The target is the ribonuclease P protein component from Prevotellaceae: MSTSDFPRRYTFGKPEHLCLERDINQLFSSRQKSIIAFPLRLLMLVVPYSGSGPHAKVLISVSKRHFKHAVDRNRAKRQVREAYRLQKHRLLEHIPEQSAVHLAFIWLSDDPMPSDLVHKRMLTLLNRAADRLQMGEAPQSTPQ

The starting binder is an antibody Fv: VH: EVQLVESGGGLVKPGGSLKLSCAASGFTISSYIMSWVRQTPEKRLEWVAMITLRRARKYYPDSVKGRFTISRDNAKNTLYLQMSSLRSEDTAMYYCARLKSSWSLAYWGQGTLVTVSS VL: DIQMTQSPASQSASLGESVTITCLASQTIYGNLAWYQQKPGKSPQLLIYAADDLEDGVPSRFSGSGSGTKFSFKISSLQAEDFVSYYCQQHFGYPYTFGGGTKLEIK

A model of the two together, with the target as the first chain:
Amino acid sequence: MSTSDFPRRYTFGKPEHLCLERDINQLFSSRQKSIIAFPLRLLMLVVPYSGSGPHAKVLISVSKRHFKHAVDRNRAKRQVREAYRLQKHRLLEHIPEQSAVHLAFIWLSDDPMPSDLVHKRMLTLLNRAADRLQMGEAPQSTPQ
Amino acid sequence: EVQLVESGGGLVKPGGSLKLSCAASGFTISSYIMSWVRQTPEKRLEWVAMITLRRARKYYPDSVKGRFTISRDNAKNTLYLQMSSLRSEDTAMYYCARLKSSWSLAYWGQGTLVTVSS
Amino acid sequence: DIQMTQSPASQSASLGESVTITCLASQTIYGNLAWYQQKPGKSPQLLIYAADDLEDGVPSRFSGSGSGTKFSFKISSLQAEDFVSYYCQQHFGYPYTFGGGTKLEIK
Repeated sequence: MSTSDFPRRYTFGKPEHLCLERDINQLFSSRQKSIIAFPLRLLMLVVPYSGSGPHAKVLISVSKRHFKHAVDRNRAKRQVREAYRLQKHRLLEHIPEQSAVHLAFIWLSDDPMPSDLVHKRMLTLLNRAADRLQMGEAPQSTPQ
Repeated sequence: EVQLVESGGGLVKPGGSLKLSCAASGFTISSYIMSWVRQTPEKRLEWVAMITLRRARKYYPDSVKGRFTISRDNAKNTLYLQMSSLRSEDTAMYYCARLKSSWSLAYWGQGTLVTVSS
Repeated sequence: DIQMTQSPASQSASLGESVTITCLASQTIYGNLAWYQQKPGKSPQLLIYAADDLEDGVPSRFSGSGSGTKFSFKISSLQAEDFVSYYCQQHFGYPYTFGGGTKLEIK
């Protein structure tokens, strides 16, 4: 893939899924302030990069509390997944080389939402997440 | 405060080369995605180069690809644009800009003028 | 490349009026659009990103809207300093392209 082919960057494969129970527990028990852009909430935890694999791992959560039927929950999950897949480079390009992030996107609405809105709110969340990474920037040397 | 100061512009003949510099202060240049944007005499804005954080990937539009090279010197906190095989249509004010997380350009320098004519 | 068609190229208005500028994208960019102001002799300044999010310090009389392919930029209650040039830019697909600009002139 050439560096000018952004469509190839739009994949979202299994290694990018946050699936280890330890990592999920760490993310949800962290004291990090969530970022809200209704109908979504984002949790983000910055961790040391493992040396291999993707720099971002993602969990998408749509509770039975919001939708009784699995088809409706799966539709919401697909909307969030698609919005992330198409826009994730906006966050990924801001992650420092020695860092990785764990992300959880949590659906907040009892109502279904249009895909255009989900895409717009995903953009807002990714921008604010990237701002948080940049505000954590160290001085010229990186000791903290 | 964030400042970007471009230099190195001037008059050059077609086919010539020029290297632009952008001295950054108030932030660490290696921590941000940086770009060059030019504005033609007709006031059209054109993005011409971008360098990212991860692996310092470099992106160019077809109009300058192969002729322009963006680079940075982290020790000097300075961004560069090496231009070669210059054409009259490269005449423009060249701005250094820092990308915000939104991939919009929140901080711009004052520009340096490049004139390509015989 | 994603073409951005900005209209009008110029527009006259009076102090206190409202104006609207539009940008059309040649394909969906969802909400990946920014608006810039450029005063004569100065570099562009970011006003709005992500179609409708105001940059810090930008007065509330500036607003943006739209998604997909059609976007609008509105200035309410025009002030003297607003009679300058404005540009849109898409940040969805490489290469990132600008609209042709709109010069706002005092009537």

The site is mostly helical, drawing on target residues from L86 to H94 and from D116 to Q134, with loop residues such as F6, P7, H55 and I95. At the start, the VH loops meet target E93, H94 and D131, among others, the VL loops reach L86, K120 and L123, and both chains touch F6 and R90. Binder residues are marked VH or VL, and numbering is sequential along each chain. All structures are computed, and every effect on binding is a judgement from a structure prediction model's assessment of the interface, not a measurement.

Round 1 tests VL D52->L, and the short version is likely worse binding. This CDR-L2 aspartate forms a salt bridge with target K120, and with leucine the complex can no longer be modelled reliably. An aliphatic side chain may be a poor neighbour for the charged end of that lysine. The starting sequence remains the working design.

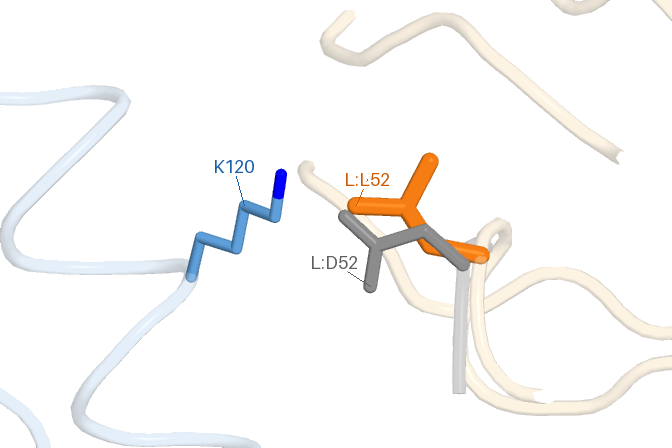
VL D52->L beside target K120, with the old side chain in gray, the new one in orange and target residues in blue. Here and below, any dashes link polar atoms that lie close in one sampled model; the description keeps to bonds found in a majority of the models.

In round 2, VL D52->Y produces predicted binding about equivalent to that of the working design. Tyrosine gives up the salt bridge but lies against target K120, and VH S102 gains a backbone hydrogen bond to target R90. A negative charge therefore seems dispensable here, perhaps because a polar aromatic ring suits lysine in a way leucine does not. The aspartate stays.

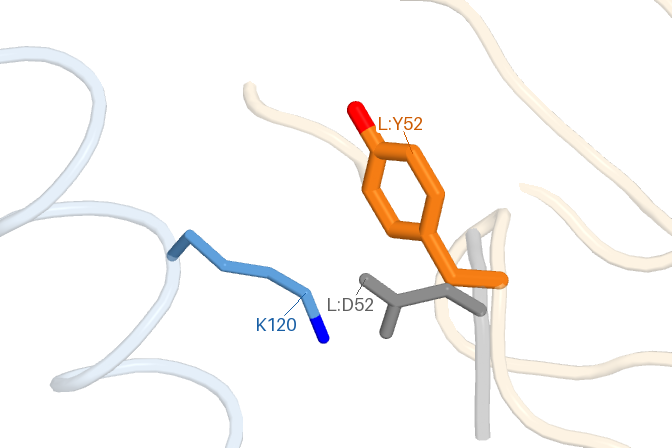
VL D52->Y beside target K120.

In round 3, VH L99->F / VL N32->D makes predicted binding far weaker. VH L99, in CDR-H3, only grazes target Q134, whereas VL N32, in CDR-L1, hydrogen bonds to target R90 and rests against L123. The double mutant has no dependable placement on the target and is dropped. An aspartate near an arginine looks attractive, but its effect cannot be separated from that of the bulkier phenylalanine.

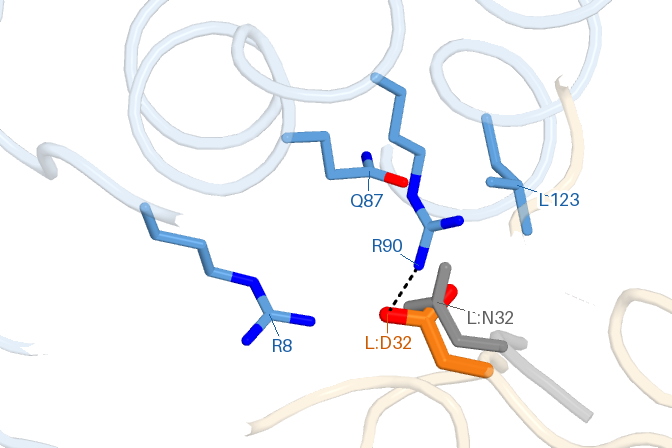
VL N32->D with target R8, Q87, R90 and L123.

For VL A50->Y in round 4, the likely result is much worse binding. This CDR-L2 alanine sits against target L123 while its backbone hydrogen bonds to K120. With tyrosine, the model finds no convincing bound arrangement, plausibly because a position so close to the helix has no room for a ring. The alanine stays.

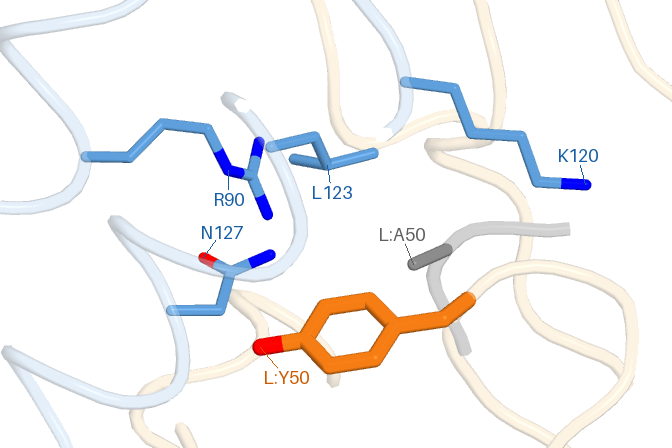
VL A50->Y with target R90, K120, L123 and N127.

In round 5, VH S101->T / VL Y94->V produces much tighter predicted binding than the working design. In CDR-H3, threonine keeps the serine's hydrogen bond to target D131 and its contact with A130. It adds packing against target H94 while giving up packing on D131 and a bond to the N127 backbone. In CDR-L3, valine meets target F6 as the tyrosine did.

Nearby, the backbones of VH L53 and VH R54 now bond to target E93, and that of VH S102 to R90. VH R54 leaves target H55, VH S102 leaves N127, and VH W103 loses its bond to the R90 backbone. Threonine's extra methyl group may seat the loop better between the helices, although either mutation could account for the gain. Both enter the working design.

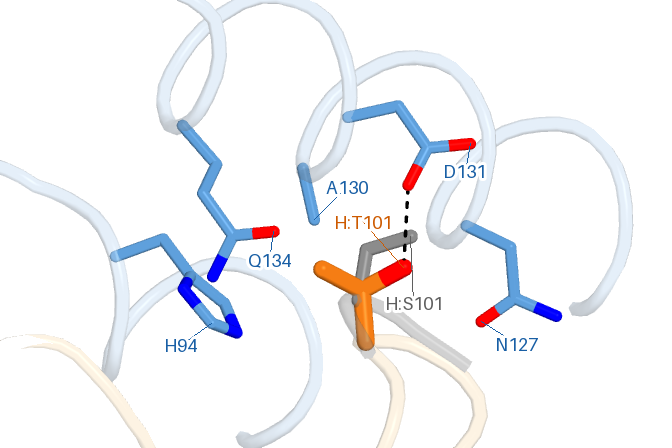
VH S101->T with target H94, N127, A130, D131 and Q134.

In round 6, VL Y96->H leaves predicted binding essentially no different. Neither ring at this CDR-L3 position holds a steady contact with the target. Elsewhere, VH R54 regains target H55 and VH T101 reaches Q134, without evident benefit. The mutation is not kept.

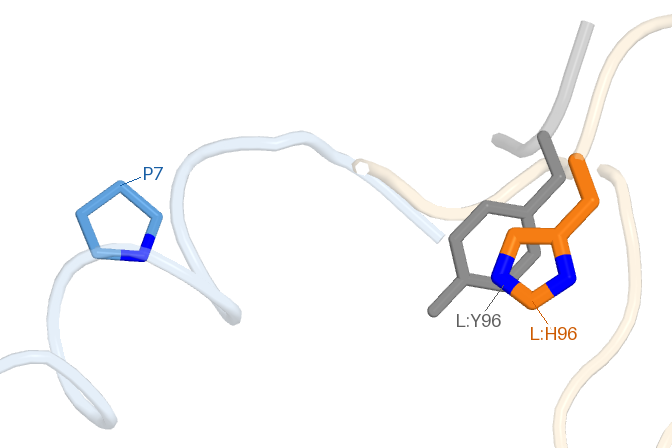
VL Y96->H near target P7.

Round 7 brings VH T52->I / VL D52->L, and in short, binding is likely far worse. VH T52, in CDR-H2, lies against target E93, and VL D52 pairs with K120. With both made hydrophobic, the binder cannot be placed with confidence. The leucine is already unfavorable alone in round 1, and the isoleucine may add to the damage, but it is not tested separately. Neither is kept.

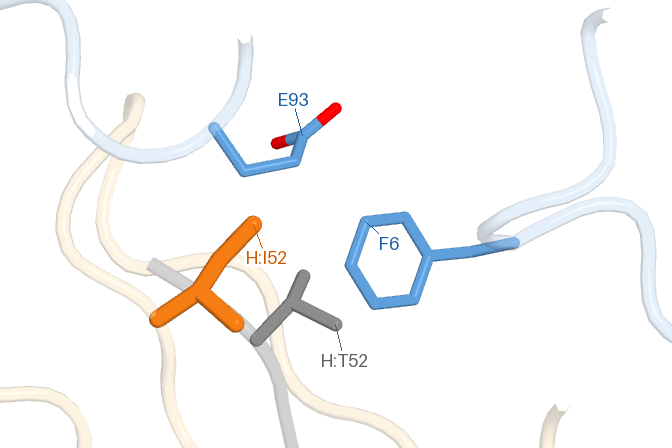
VH T52->I with target F6 and E93.

In round 8, VL H91->D, compared with the working design, produces tighter modelled binding. This CDR-L3 position keeps its backbone hydrogen bond to target R90, and the new carboxylate adds a salt bridge to the same arginine. That charge pairing is the most direct explanation for the gain. VL F92 also settles against target L86, VH R54 against H55 and VH T101 against Q134, while VL N32 loses touch with L123. The mutation is carried forward.

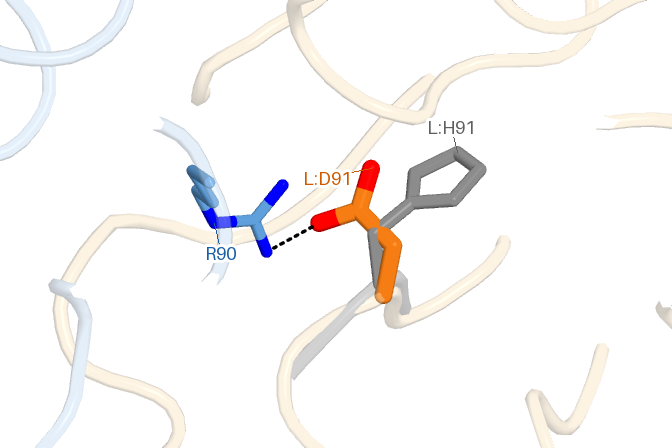
VL H91->D beside target R90.

In round 9, VL F92->R is expected to make binding weaker. The CDR-L3 phenylalanine rests on target L86, whereas arginine lies against target Y10 and hydrogen bonds to it. The new polar contact apparently does not make up for the hydrophobic one, and a positive charge near target R90 may also be unwelcome. The phenylalanine stays.

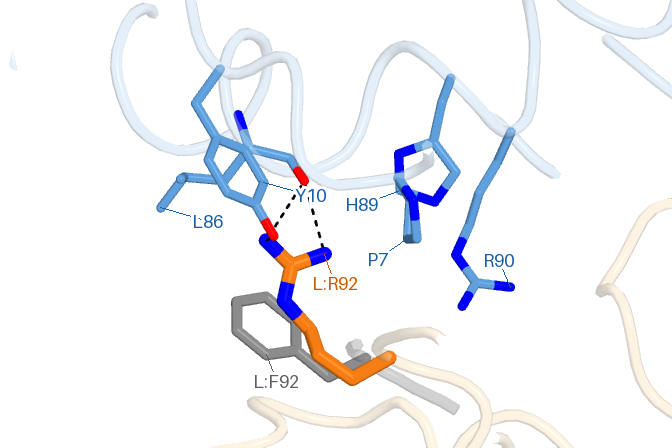
VL F92->R with target P7, Y10, L86, H89 and R90.

For VH T101->P / VL F92->R in round 10, the call is likely worse binding. Proline keeps the threonine's packing against target H94, A130 and Q134, adds packing on D131 and makes a backbone hydrogen bond with H94, but it has no hydroxyl to bond to D131. The arginine again engages target Y10 and replaces packing on L86 with a bond to its backbone. VH M50, VH S102 and VH W103 gain contacts with target F6, N127 and R90, respectively. Since the arginine is unfavorable alone, the result shows only that proline does not rescue it. Both are dropped.

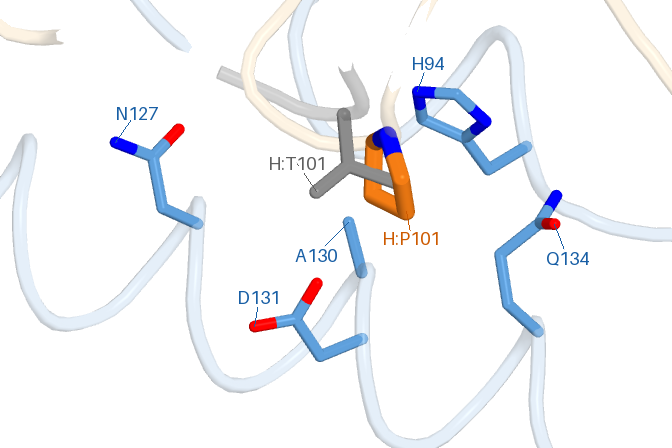
VH T101->P with target H94, N127, A130, D131 and Q134.

In round 11, VH S31->K produces computed binding on a par with the working design. The CDR-H1 serine only brushes target Q134, and the lysine bonds to that residue through its backbone, leaving the new charge without a target partner. VH T101 gains packing on target D131 and VL N32 on L123, while VL D53 loses a salt bridge with K120. These changes may offset one another, and the serine stays.

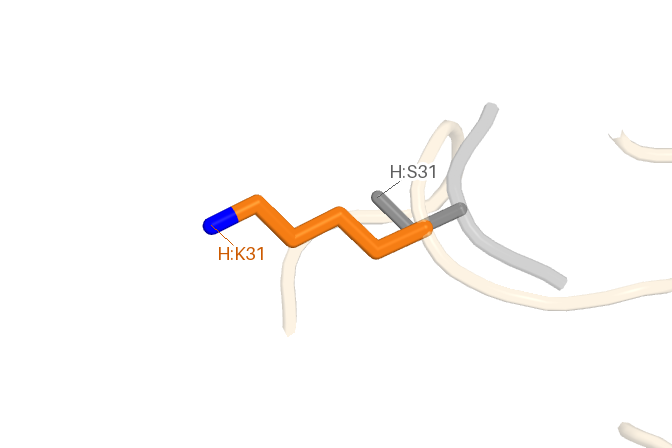
VH S31->K, with no target residue close enough to be drawn.

In round 12, VH I33->Y / VH R54->S makes predicted binding weaker. In CDR-H1, tyrosine replaces the isoleucine's packing on target E93 with a hydrogen bond and also touches H94. In CDR-H2, serine retains neither the arginine's contact with target H55 nor its backbone bond to E93. The binder shifts, bringing VH L53 onto target H94 and VH R55 to I95 and E97, while VH T52, VH L53 and VH W103 all lose their hold on E93. Loosening this cluster may explain the loss, though neither mutation can be singled out. The pair is dropped.

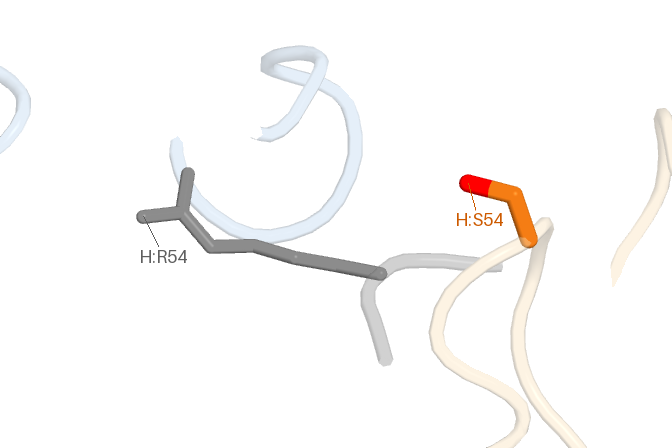
VH R54->S, with the old binder laid onto the new pose and no target residue close enough to be drawn.

Round 13 tests VL G31->A / VL N32->H, and the short version is likely better binding. In CDR-L1, the glycine scarcely reaches target L123, whereas alanine rests against K120. Histidine preserves the asparagine's hydrogen bond to target R90, adds one to Q87, and packs against both residues and L123. VL A50 regains its backbone bond to target K120 and VH T101 gains packing on D131, while VL F92 leaves L86. A ring that can both pack and hydrogen bond seems suited to this mixed surface, but the credit belongs to the pair. Both are carried forward.

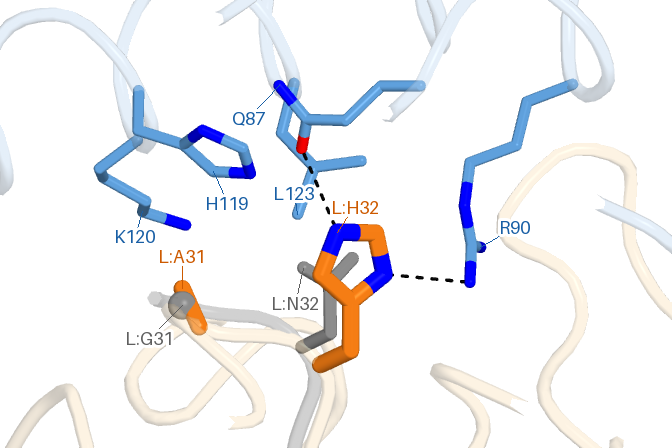
VL G31->A / VL N32->H with target Q87, R90, H119, K120 and L123.

In round 14, VL Y96->I produces looser predicted binding than the working design. The tyrosine by now lies against target P7, a contact that isoleucine does not maintain, and VH W103 also loses its packing on E93. Together with the tolerated histidine in round 6, this suggests a preference for a ring, although the two tests start from different designs. The tyrosine stays.

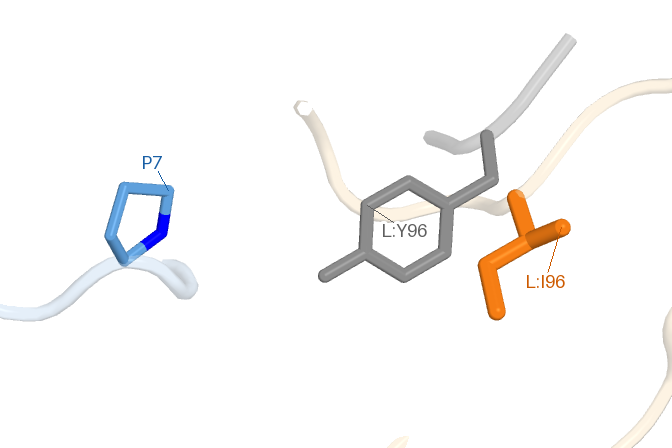
VL Y96->I near target P7.

The best design is the one from round 13, carrying VH S101->T / VL G31->A / VL N32->H / VL H91->D / VL Y94->V. Its interface is modelled with confidence, and it is predicted to bind far better than the starting Fv.

Its sequence is: VH: EVQLVESGGGLVKPGGSLKLSCAASGFTISSYIMSWVRQTPEKRLEWVAMITLRRARKYYPDSVKGRFTISRDNAKNTLYLQMSSLRSEDTAMYYCARLKTSWSLAYWGQGTLVTVSS VL: DIQMTQSPASQSASLGESVTITCLASQTIYAHLAWYQQKPGKSPQLLIYAADDLEDGVPSRFSGSGSGTKFSFKISSLQAEDFVSYYCQQDFGVPYTFGGGTKLEIK

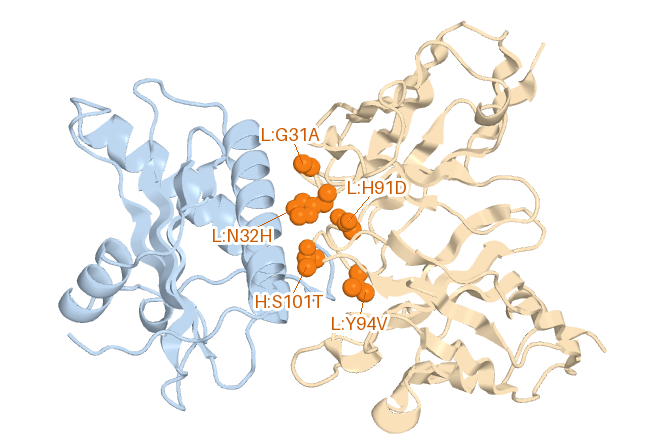
The whole final complex, with the target in pale blue, the binder in pale orange and the side chains that differ from the start as orange spheres.

The predictions favor a binder that surrounds target R90, with an acid at VL 91, the backbone of VH S102 and the large ring of VH W103. They also favor two pairs whose members are not tested separately: alanine at VL 31 with histidine at VL 32, facing target Q87, R90, K120 and L123, and threonine at VH 101 with valine at VL 94, facing target H94, D131 and F6. Around this core, the preferred design keeps CDR-H2 against target E93, aromatic side chains at VL 92 and VL 96, a small residue at VL 50, and an aspartate at VL 52 beside target K120, where tyrosine is also tolerated.

The predictions argue against bulk at VL 50, leucine at VL 52, arginine at VL 92 and isoleucine at VL 96, as well as combinations that loosen the hold on target E93. Nor does a nearby opposite charge guarantee a gain: the pair that puts aspartate at VL 32, next to target R90, is strongly disfavored.